Q: The target is the PRC barrel domain of ribosome maturation factor RimM from Herminiimonas arsenicoxydans: DNEFYWVDLIGLEVENLQGVRLGQVSDMMDNGAHPILRVAVPQTSEADPKAAQELLIPFVEQFVITIDQTAKKITVDWGLDY

The starting binder is an antibody Fv: VH: QVQLQESGPGLVKPSETLSLTCTVSGGSIDDYLIYWGWIRQPPGKGLEWIGSIYYSGKTLYNPSLKSRVTISVDTSKNQFSLKMNSMTAADTAVYYCARDQLGLFTIPPWIFTGNFDYWGQGTLVTVSS VL: QSALTQPPSVSGAPGQRVAISCTGSSAISGLLTPVHWYQQLPRTAPKLLIYGNNERSSGVPDRFSGSQSGTSASLVITGLQPEDEADYFCQSKLRRIRLQVFGTGTKVTVL

In silico complex, binder last:
């Protein structure tokens, strides 16, 4: 259930355990230690593009809880201090 | 462009409950990294955050007001609402709704900042018998 | 009582520089997130002026600038204009208790 091609993750919705929509997977990268999900707010959002920031989530079981290709959604354990 | 408008009664009797609604237009209430907030300002005084809500229903409240405040959202109407129990004269204020845009910082430290980038015009609520 | 203290008023003549401080107590200095600033003209809603310490909101003239250092943030207005006469509020979040805090507010008077 953790075997995914990286290209299949691009565009999936990302939300945390509290259901907060964090963005969509824009790319995957490797920081030398772990694969990284790059998560960005899509251009269709009303969020100010200059205020939008890319979230870099380590692609490991500690943070990536579920990947649902049918729902096109990744659930992460990524606490917001909000 | 996003616009917010407060609605509700301008006069509330002491000990009764204030009920206000904010209608959002020109944008969707369920956007990414957007919370919806209530802020008040007693006449001639400063601004006080009351609380914020995410479209899913998750709320955060000012601890000093939490015991008597309920914020709710109705996504089908693109609206969110404030109820505040046990009103007193000290609660007389202009009440604003505002869009609370979360900024996220990646890679430690994880610092979130909310800024209120769109505000309603405000509605004066007077608590008087 | 607010955890962010601003001077009650500052004043300057047209063309001068004024600065508004926004100071947290030392007990909360490590809890602050980046600071935002709002301008409130008489009888109007506040308007976002500066966010993330130093980013100007859309349409804000470059004579407005912001900075943060340690427990304190500052809003600077250079080339003061009569239309800058307003109340100014800083705002930040106390991270560990998830409390949004506005500063005590500063009235800018143009002489």

How does it sit?

A: The complexes described here are models, and every binding outcome is predicted from them rather than measured. Numbering is sequential along each chain; binder residues are marked heavy or light, and unmarked ones are the target's.

Heavy CDR1 and CDR2 lie against V20 through G23, while heavy CDR3 reaches the tail, W78 through Y82. Both chains surround Y82, and light CDR3 meets D81.

Q: Heavy Y35 and heavy L102 both rest against target Y82. Gain, loss or no change from heavy Y35L + heavy L102F?

A: A predicted loss against the starting design, which remains the incumbent. The variant has no reliable placement, but exchanging aromatic and aliphatic shapes may spoil the fit around Y82.

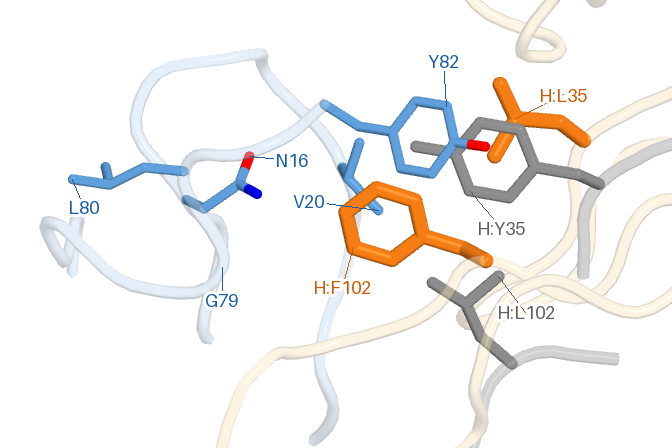
Heavy Y35L + heavy L102F near target V20 and Y82, with old side chains gray, new ones orange and target residues blue. Only one of the repeated predictions is pictured each time, with dashes for its possible hydrogen bonds; the discussion ignores those that don't recur across predictions.

Q: Heavy L33 touches L22, and heavy T106 grazes Q53. Is weaker binding expected from heavy L33V + heavy T106A?

A: Yes, weaker binding is expected. The new contacts are uncertain; the shorter valine may reach L22 less well.

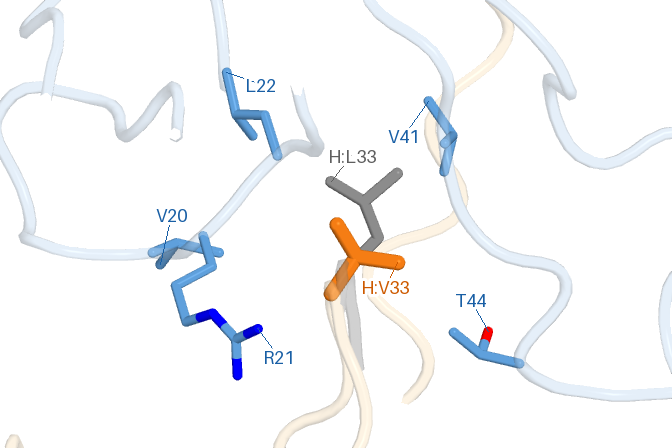
Heavy L33V beside target L22 and V41.

Q: Heavy Y32 hydrogen-bonds to E13 and R21 and lies against G23, V41 and P42. Heavy L33 meets L22, and light R95 forms a salt bridge with D81. Is heavy Y32E + heavy L33M + light R95A predicted to bind more poorly, as my colleague thinks?

A: The prediction agrees. No pose is dependable, but glutamate may be repelled by E13, and alanine cannot keep the salt bridge.

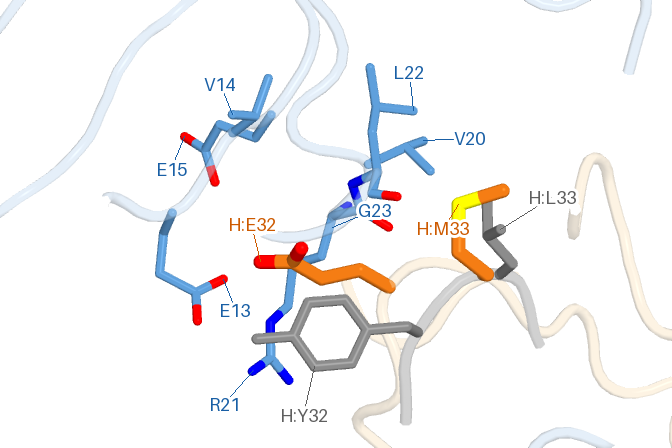
Heavy Y32E + heavy L33M laid onto the incumbent's pose, near target E13, R21 and L22.

Q: Explain what heavy Y32N + heavy Y35P + heavy I107T does. The old residues touch the E13/R21 patch, Y82 and L56, respectively.

A: It impairs predicted binding. The arrangement is unresolved, though losing two rings probably removes packing, and proline could distort heavy CDR1.

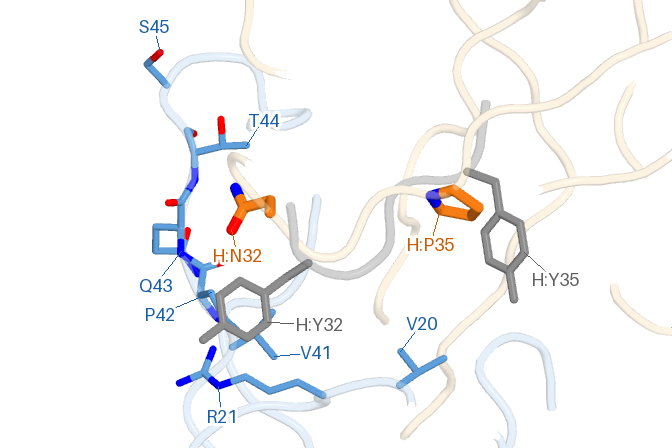
Heavy Y32N + heavy Y35P near target V20, R21 and P42.

Q: What happens with heavy Y32N + heavy L60Y + heavy F112P? The tyrosine holds E13 and R21, the leucine touches Y82, and the phenylalanine covers G79 through D81.

A: Modelled binding goes down, with no clear docking. Removing aromatic cover from both patches is a plausible cause.

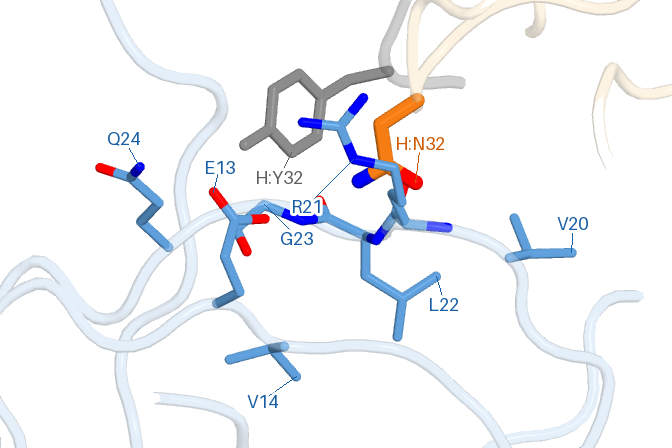
Heavy Y32N overlaid on the incumbent's pose, near target E13 and R21.

Q: Heavy D100 hydrogen-bonds to Y82, while heavy G103 has no stable contact. Gain, loss or no change from heavy D100E + heavy G103H?

A: A predicted gain, so both edits enter the incumbent. The glutamate keeps the bond and also packs against Y82, perhaps through its extra reach; the histidine brushes Q53.

The pose shifts. Heavy L33 gains V41, heavy Y55 bonds to R21, and the heavy L102 backbone bonds to Q53. Hydrogen bonds from heavy D31 to S45 and E46, and from light K93 to D81, disappear. Neither edit can be credited alone.

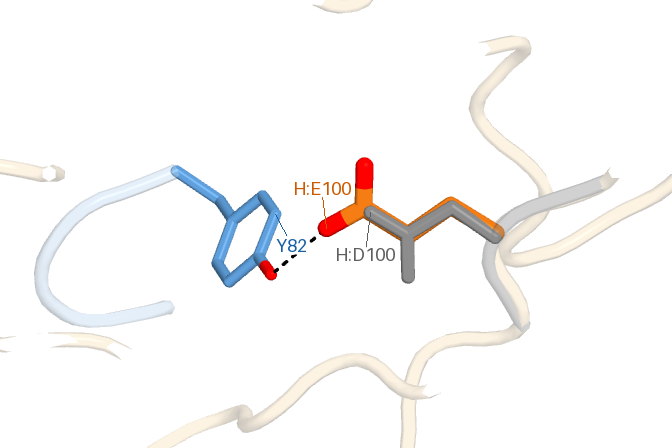
Heavy D100E beside target Y82.

Q: The heavy D30 backbone bonds to R21, heavy D31 now pairs with K50 near the like-charged D48, and heavy Y32 bonds to E13. Is heavy D30S + heavy D31N + heavy Y32N expected to bind less well?

A: Yes, far weaker binding is predicted. Without a trustworthy pose, the lost ring and salt bridge are only suspects.

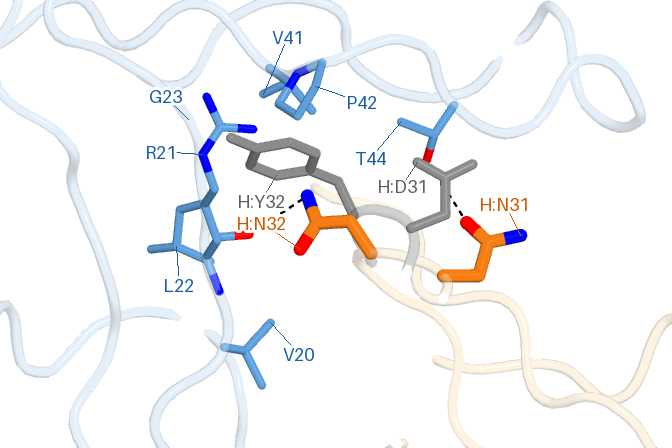
Heavy D31N + heavy Y32N near target R21, P42 and T44.

Q: Heavy L104 touches L55 and bonds through its backbone to Q53; heavy I111 skims L80. My colleague thinks heavy L104F + heavy I111L is predicted to bind more poorly. Is that so?

A: No, predicted binding is comparable, and the incumbent stays. Phenylalanine keeps both contacts and adds packing against Q53, while heavy L111 has no lasting contact. There seems to be room for a larger hydrophobe beside L55.

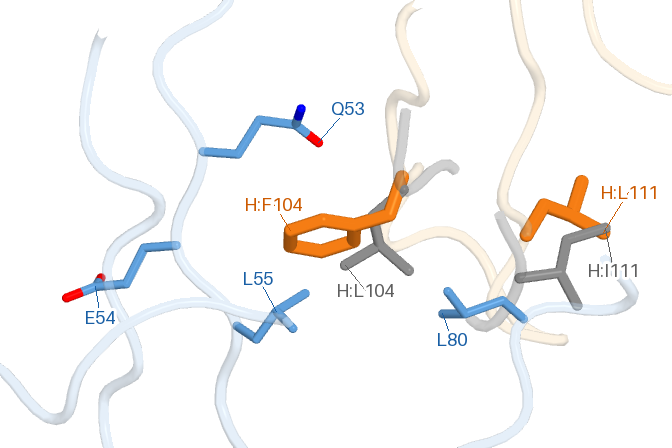
Heavy L104F + heavy I111L with target Q53, L55 and L80.

Q: Heavy L33 lies against L22 and V41; heavy T106 and heavy D117 lack steady partners on the target. Explain what heavy L33I + heavy T106P + heavy D117F does.

A: It enhances predicted binding, and all three edits carry forward. Isoleucine keeps the packing and adds a backbone-to-backbone bond with R21. Phenylalanine settles against A47, D48 and P49, where it may suit the acidic D48 better than aspartate does. Proline makes no regular contact but might stiffen the loop. Their contributions cannot be separated.

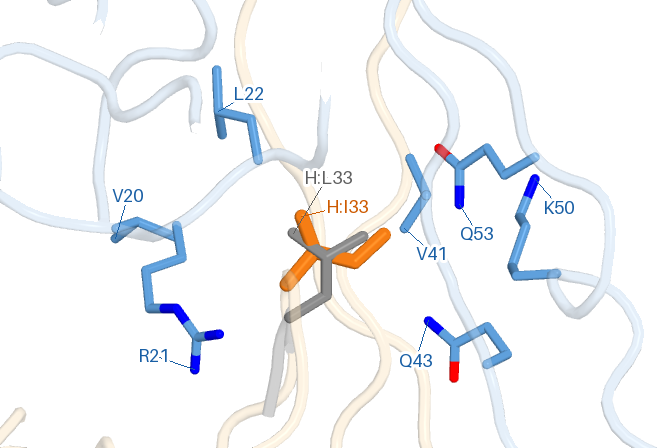
Heavy L33I among target R21, L22 and V41.

Q: Heavy Y32 bonds to E13 and R21, the heavy G114 backbone bonds to Y82, and light S58 grazes A47. What happens with heavy Y32H + heavy G114Y + light S58L?

A: Predicted binding falls sharply, leaving no credible pose. Histidine may not span the tyrosine's contacts, and a ring replacing glycine could crowd Y82.

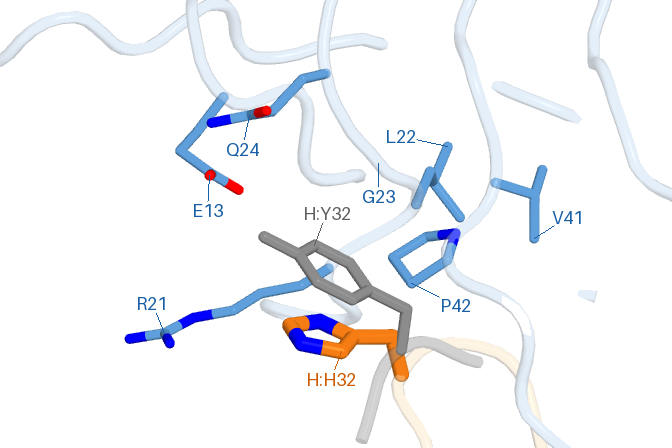
Heavy Y32H near target E13, R21 and P42.

Q: Heavy L60 touches Y82, heavy L104 touches L55 and W78, and heavy Y118 bonds to S45 and leans on D48. Gain, loss or no change from heavy L60E + heavy L104I + heavy Y118N?

A: A large predicted loss. The geometry is uncertain, but a charge beside the Y82 ring and altered packing elsewhere could both be costly.

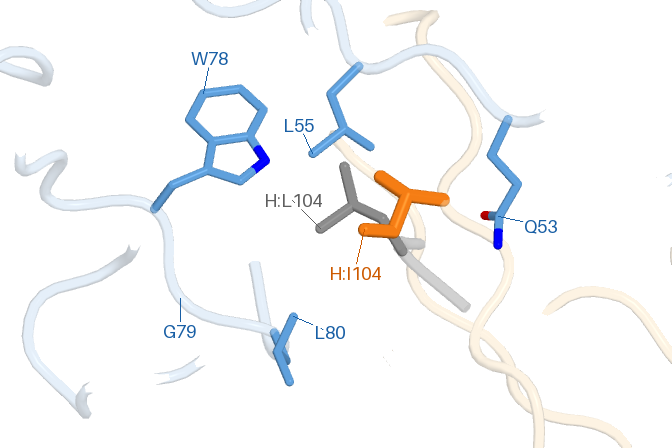
Heavy L104I beside target L55 and W78.

Q: Would weaker binding be expected from heavy Y32T + heavy L104A, replacing the tyrosine at E13 and R21 and the leucine at L55 and W78?

A: Yes, much weaker binding is expected. No firm placement emerges; both replacements are probably too short to cover those surfaces.

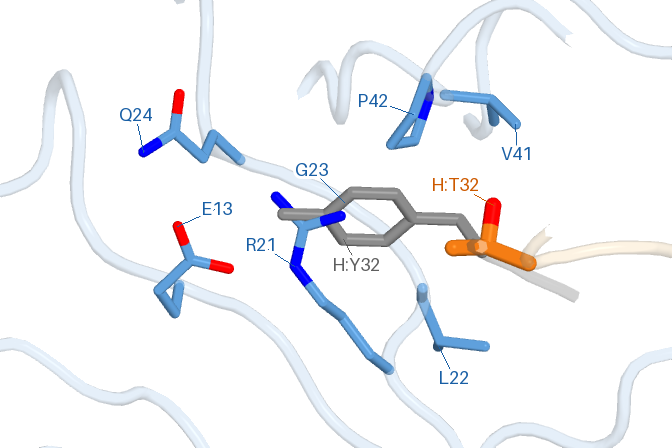
Heavy Y32T near target E13, R21 and G23.

Q: Heavy L60 touches Y82, and light R95 pairs with D81. Heavy F112 contacts L22, G79 and Y82, with a backbone bond to L80. Is heavy L60I + heavy F112Y + light R95L predicted to be poorer, as my colleague suspects?

A: Yes, it is predicted to be weaker. Isoleucine retains Y82, but light L95 touches D81 without a salt bridge, and heavy Y112 merely rests on L80. Heavy L104 trades W78 for Q53, heavy P109 loses L80, and heavy W110 loses its backbone bond to G79. The added hydroxyl may unsettle the loop, though the lost charge could matter too.

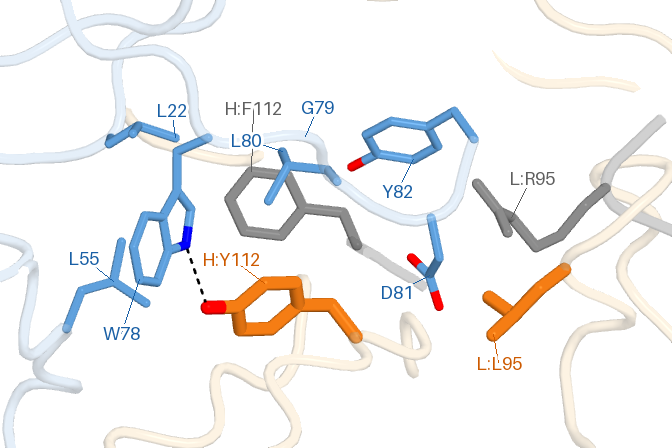
Heavy F112Y + light R95L near target L22, L80, D81 and Y82.

Q: Heavy Y32 bonds to E13 and R21, and heavy K58 to the Q18 and Y82 backbones. Heavy Q101 bonds to D48 and touches K50. Explain what heavy Y32N + heavy K58Y + heavy Q101E does.

A: It severely impairs modelled binding. New contacts cannot be assigned, but several hydrogen bonds are at risk, and glutamate may repel D48.

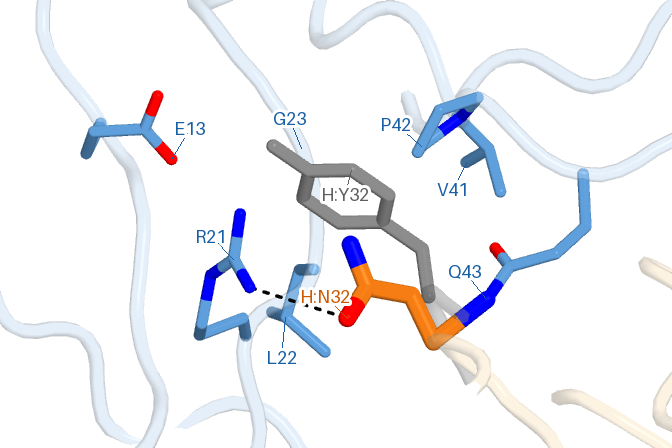
Heavy Y32N beside target E13, R21 and V41.

Q: Heavy I34 has no consistent contact. Heavy W110 lies against F63 and W78, heavy F112 against L22, G79 and Y82, and both bond to the tail's backbone. What happens with heavy I34H + heavy W110Y + heavy F112L?

A: Binding is expected to drop steeply. The pose is indeterminate; smaller side chains may no longer support the backbone pairing.

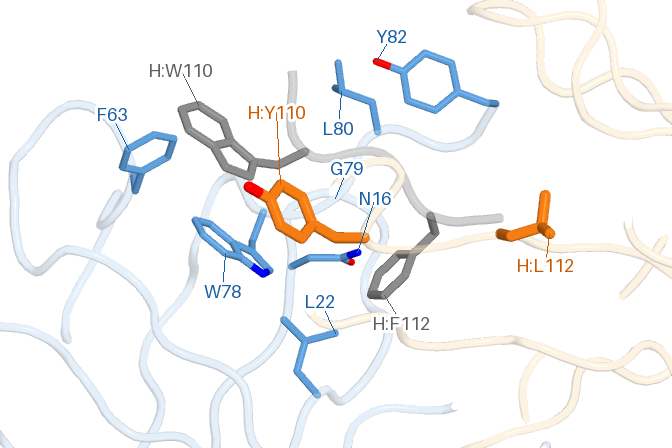
Heavy W110Y + heavy F112L near target L22, F63, W78 and Y82.

Q: Heavy D31 brushes P42 and T44, heavy Y54 touches V20 and bonds to the R21 backbone, and heavy W110 meets F63 and W78. Gain, loss or no change from heavy D31N + heavy Y54L + heavy W110Y?

A: A large computed loss, without a settled structure. Leucine lacks the bonding hydroxyl, and tyrosine may fill the tryptophan's site poorly.

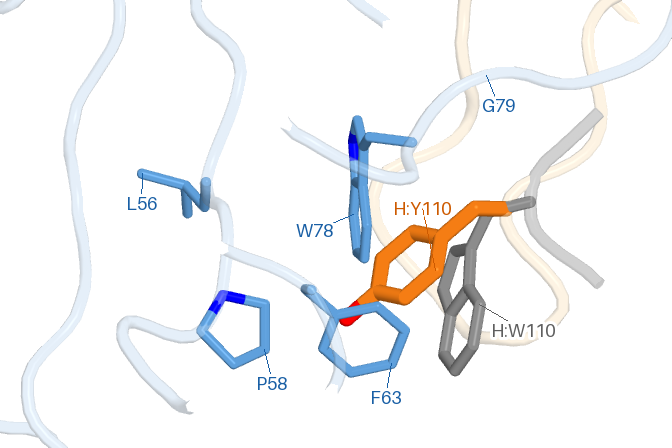
Heavy W110Y placed on the incumbent's pose, near target F63 and W78.

Q: Heavy Y32 holds E13 and R21, heavy H103 skims K50 and Q53, and heavy F117 covers A47 through P49. Would heavy Y32N + heavy H103I + heavy F117D be expected to bind less well?

A: Yes, far weaker binding is predicted. Its placement is unclear, but it likely gives up aromatic packing at two sites.

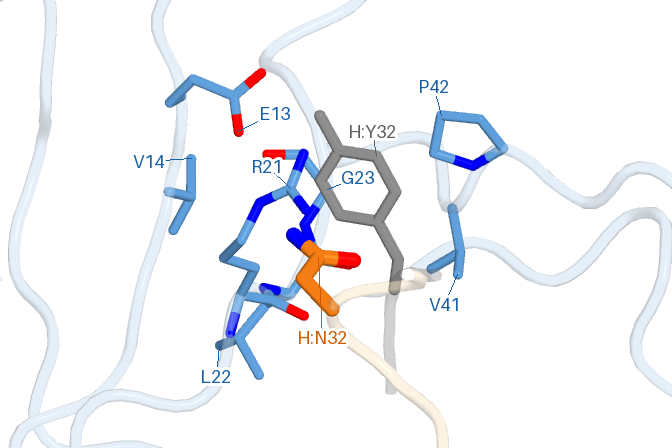
Heavy Y32N superposed on the incumbent's pose, near target E13, R21 and P42.

Q: Heavy G27, heavy N115 and light R56 make no persistent target contact. Is heavy G27N + heavy N115V + light R56Y expected to bind more poorly, as my colleague thinks?

A: No, it is predicted to bind far more strongly and becomes the incumbent. None of the new residues engages the target steadily, so direct contacts do not explain the gain. Elsewhere, heavy D31 gains packing against K50, heavy Y32 regains V41, and heavy Q101 bonds to the K50 backbone, while light R95 loses packing against D81. An indirect effect on loop shape is possible.

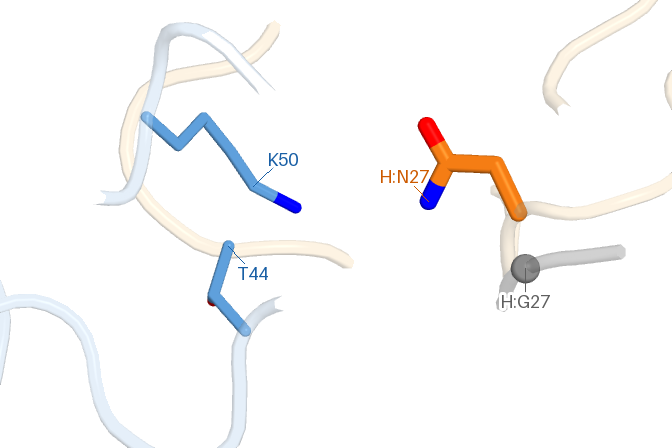
Heavy G27N with target T44 and K50.

Q: Which design is best overall?

A: That incumbent, predicted to be far better than the start, with a confidently modelled interface: VH: QVQLQESGPGLVKPSETLSLTCTVSGNSIDDYIIYWGWIRQPPGKGLEWIGSIYYSGKTLYNPSLKSRVTISVDTSKNQFSLKMNSMTAADTAVYYCAREQLHLFPIPPWIFTGVFFYWGQGTLVTVSS VL: QSALTQPPSVSGAPGQRVAISCTGSSAISGLLTPVHWYQQLPRTAPKLLIYGNNEYSSGVPDRFSGSQSGTSASLVITGLQPEDEADYFCQSKLRRIRLQVFGTGTKVTVL

It carries heavy G27N + L33I + D100E + G103H + T106P + N115V + D117F, together with light R56Y.

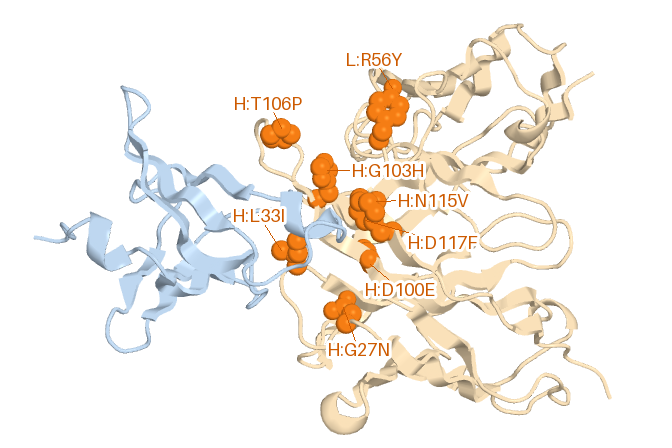
The final complex, with the target pale blue, the binder pale orange and side chains that differ from the start as orange spheres.

Q: What does this target want from a binder?

A: The predictions favor tyrosine at heavy 32, combining ring packing with bonds to E13 and R21. Nearby, they favor isoleucine at heavy 33 against L22 and V41, and tyrosine at heavy 54 against V20.

Along the tail, they favor heavy W110 and heavy F112 for aromatic packing and backbone pairing, with leucine or phenylalanine at heavy 104 beside L55. Target Y82 takes packing from heavy Y35, L60 and L102, and hydrogen bonds from heavy E100, heavy G114 and light Q100. Target D81 has a positive partner, finally light K93, and P49 an aromatic one in heavy F117.

They disfavor replacing heavy Y32, shrinking the interface aromatics or stripping positive charge near D81. Every variant combines edits, so these preferences are inferences, and positions without direct contact deserve attention too.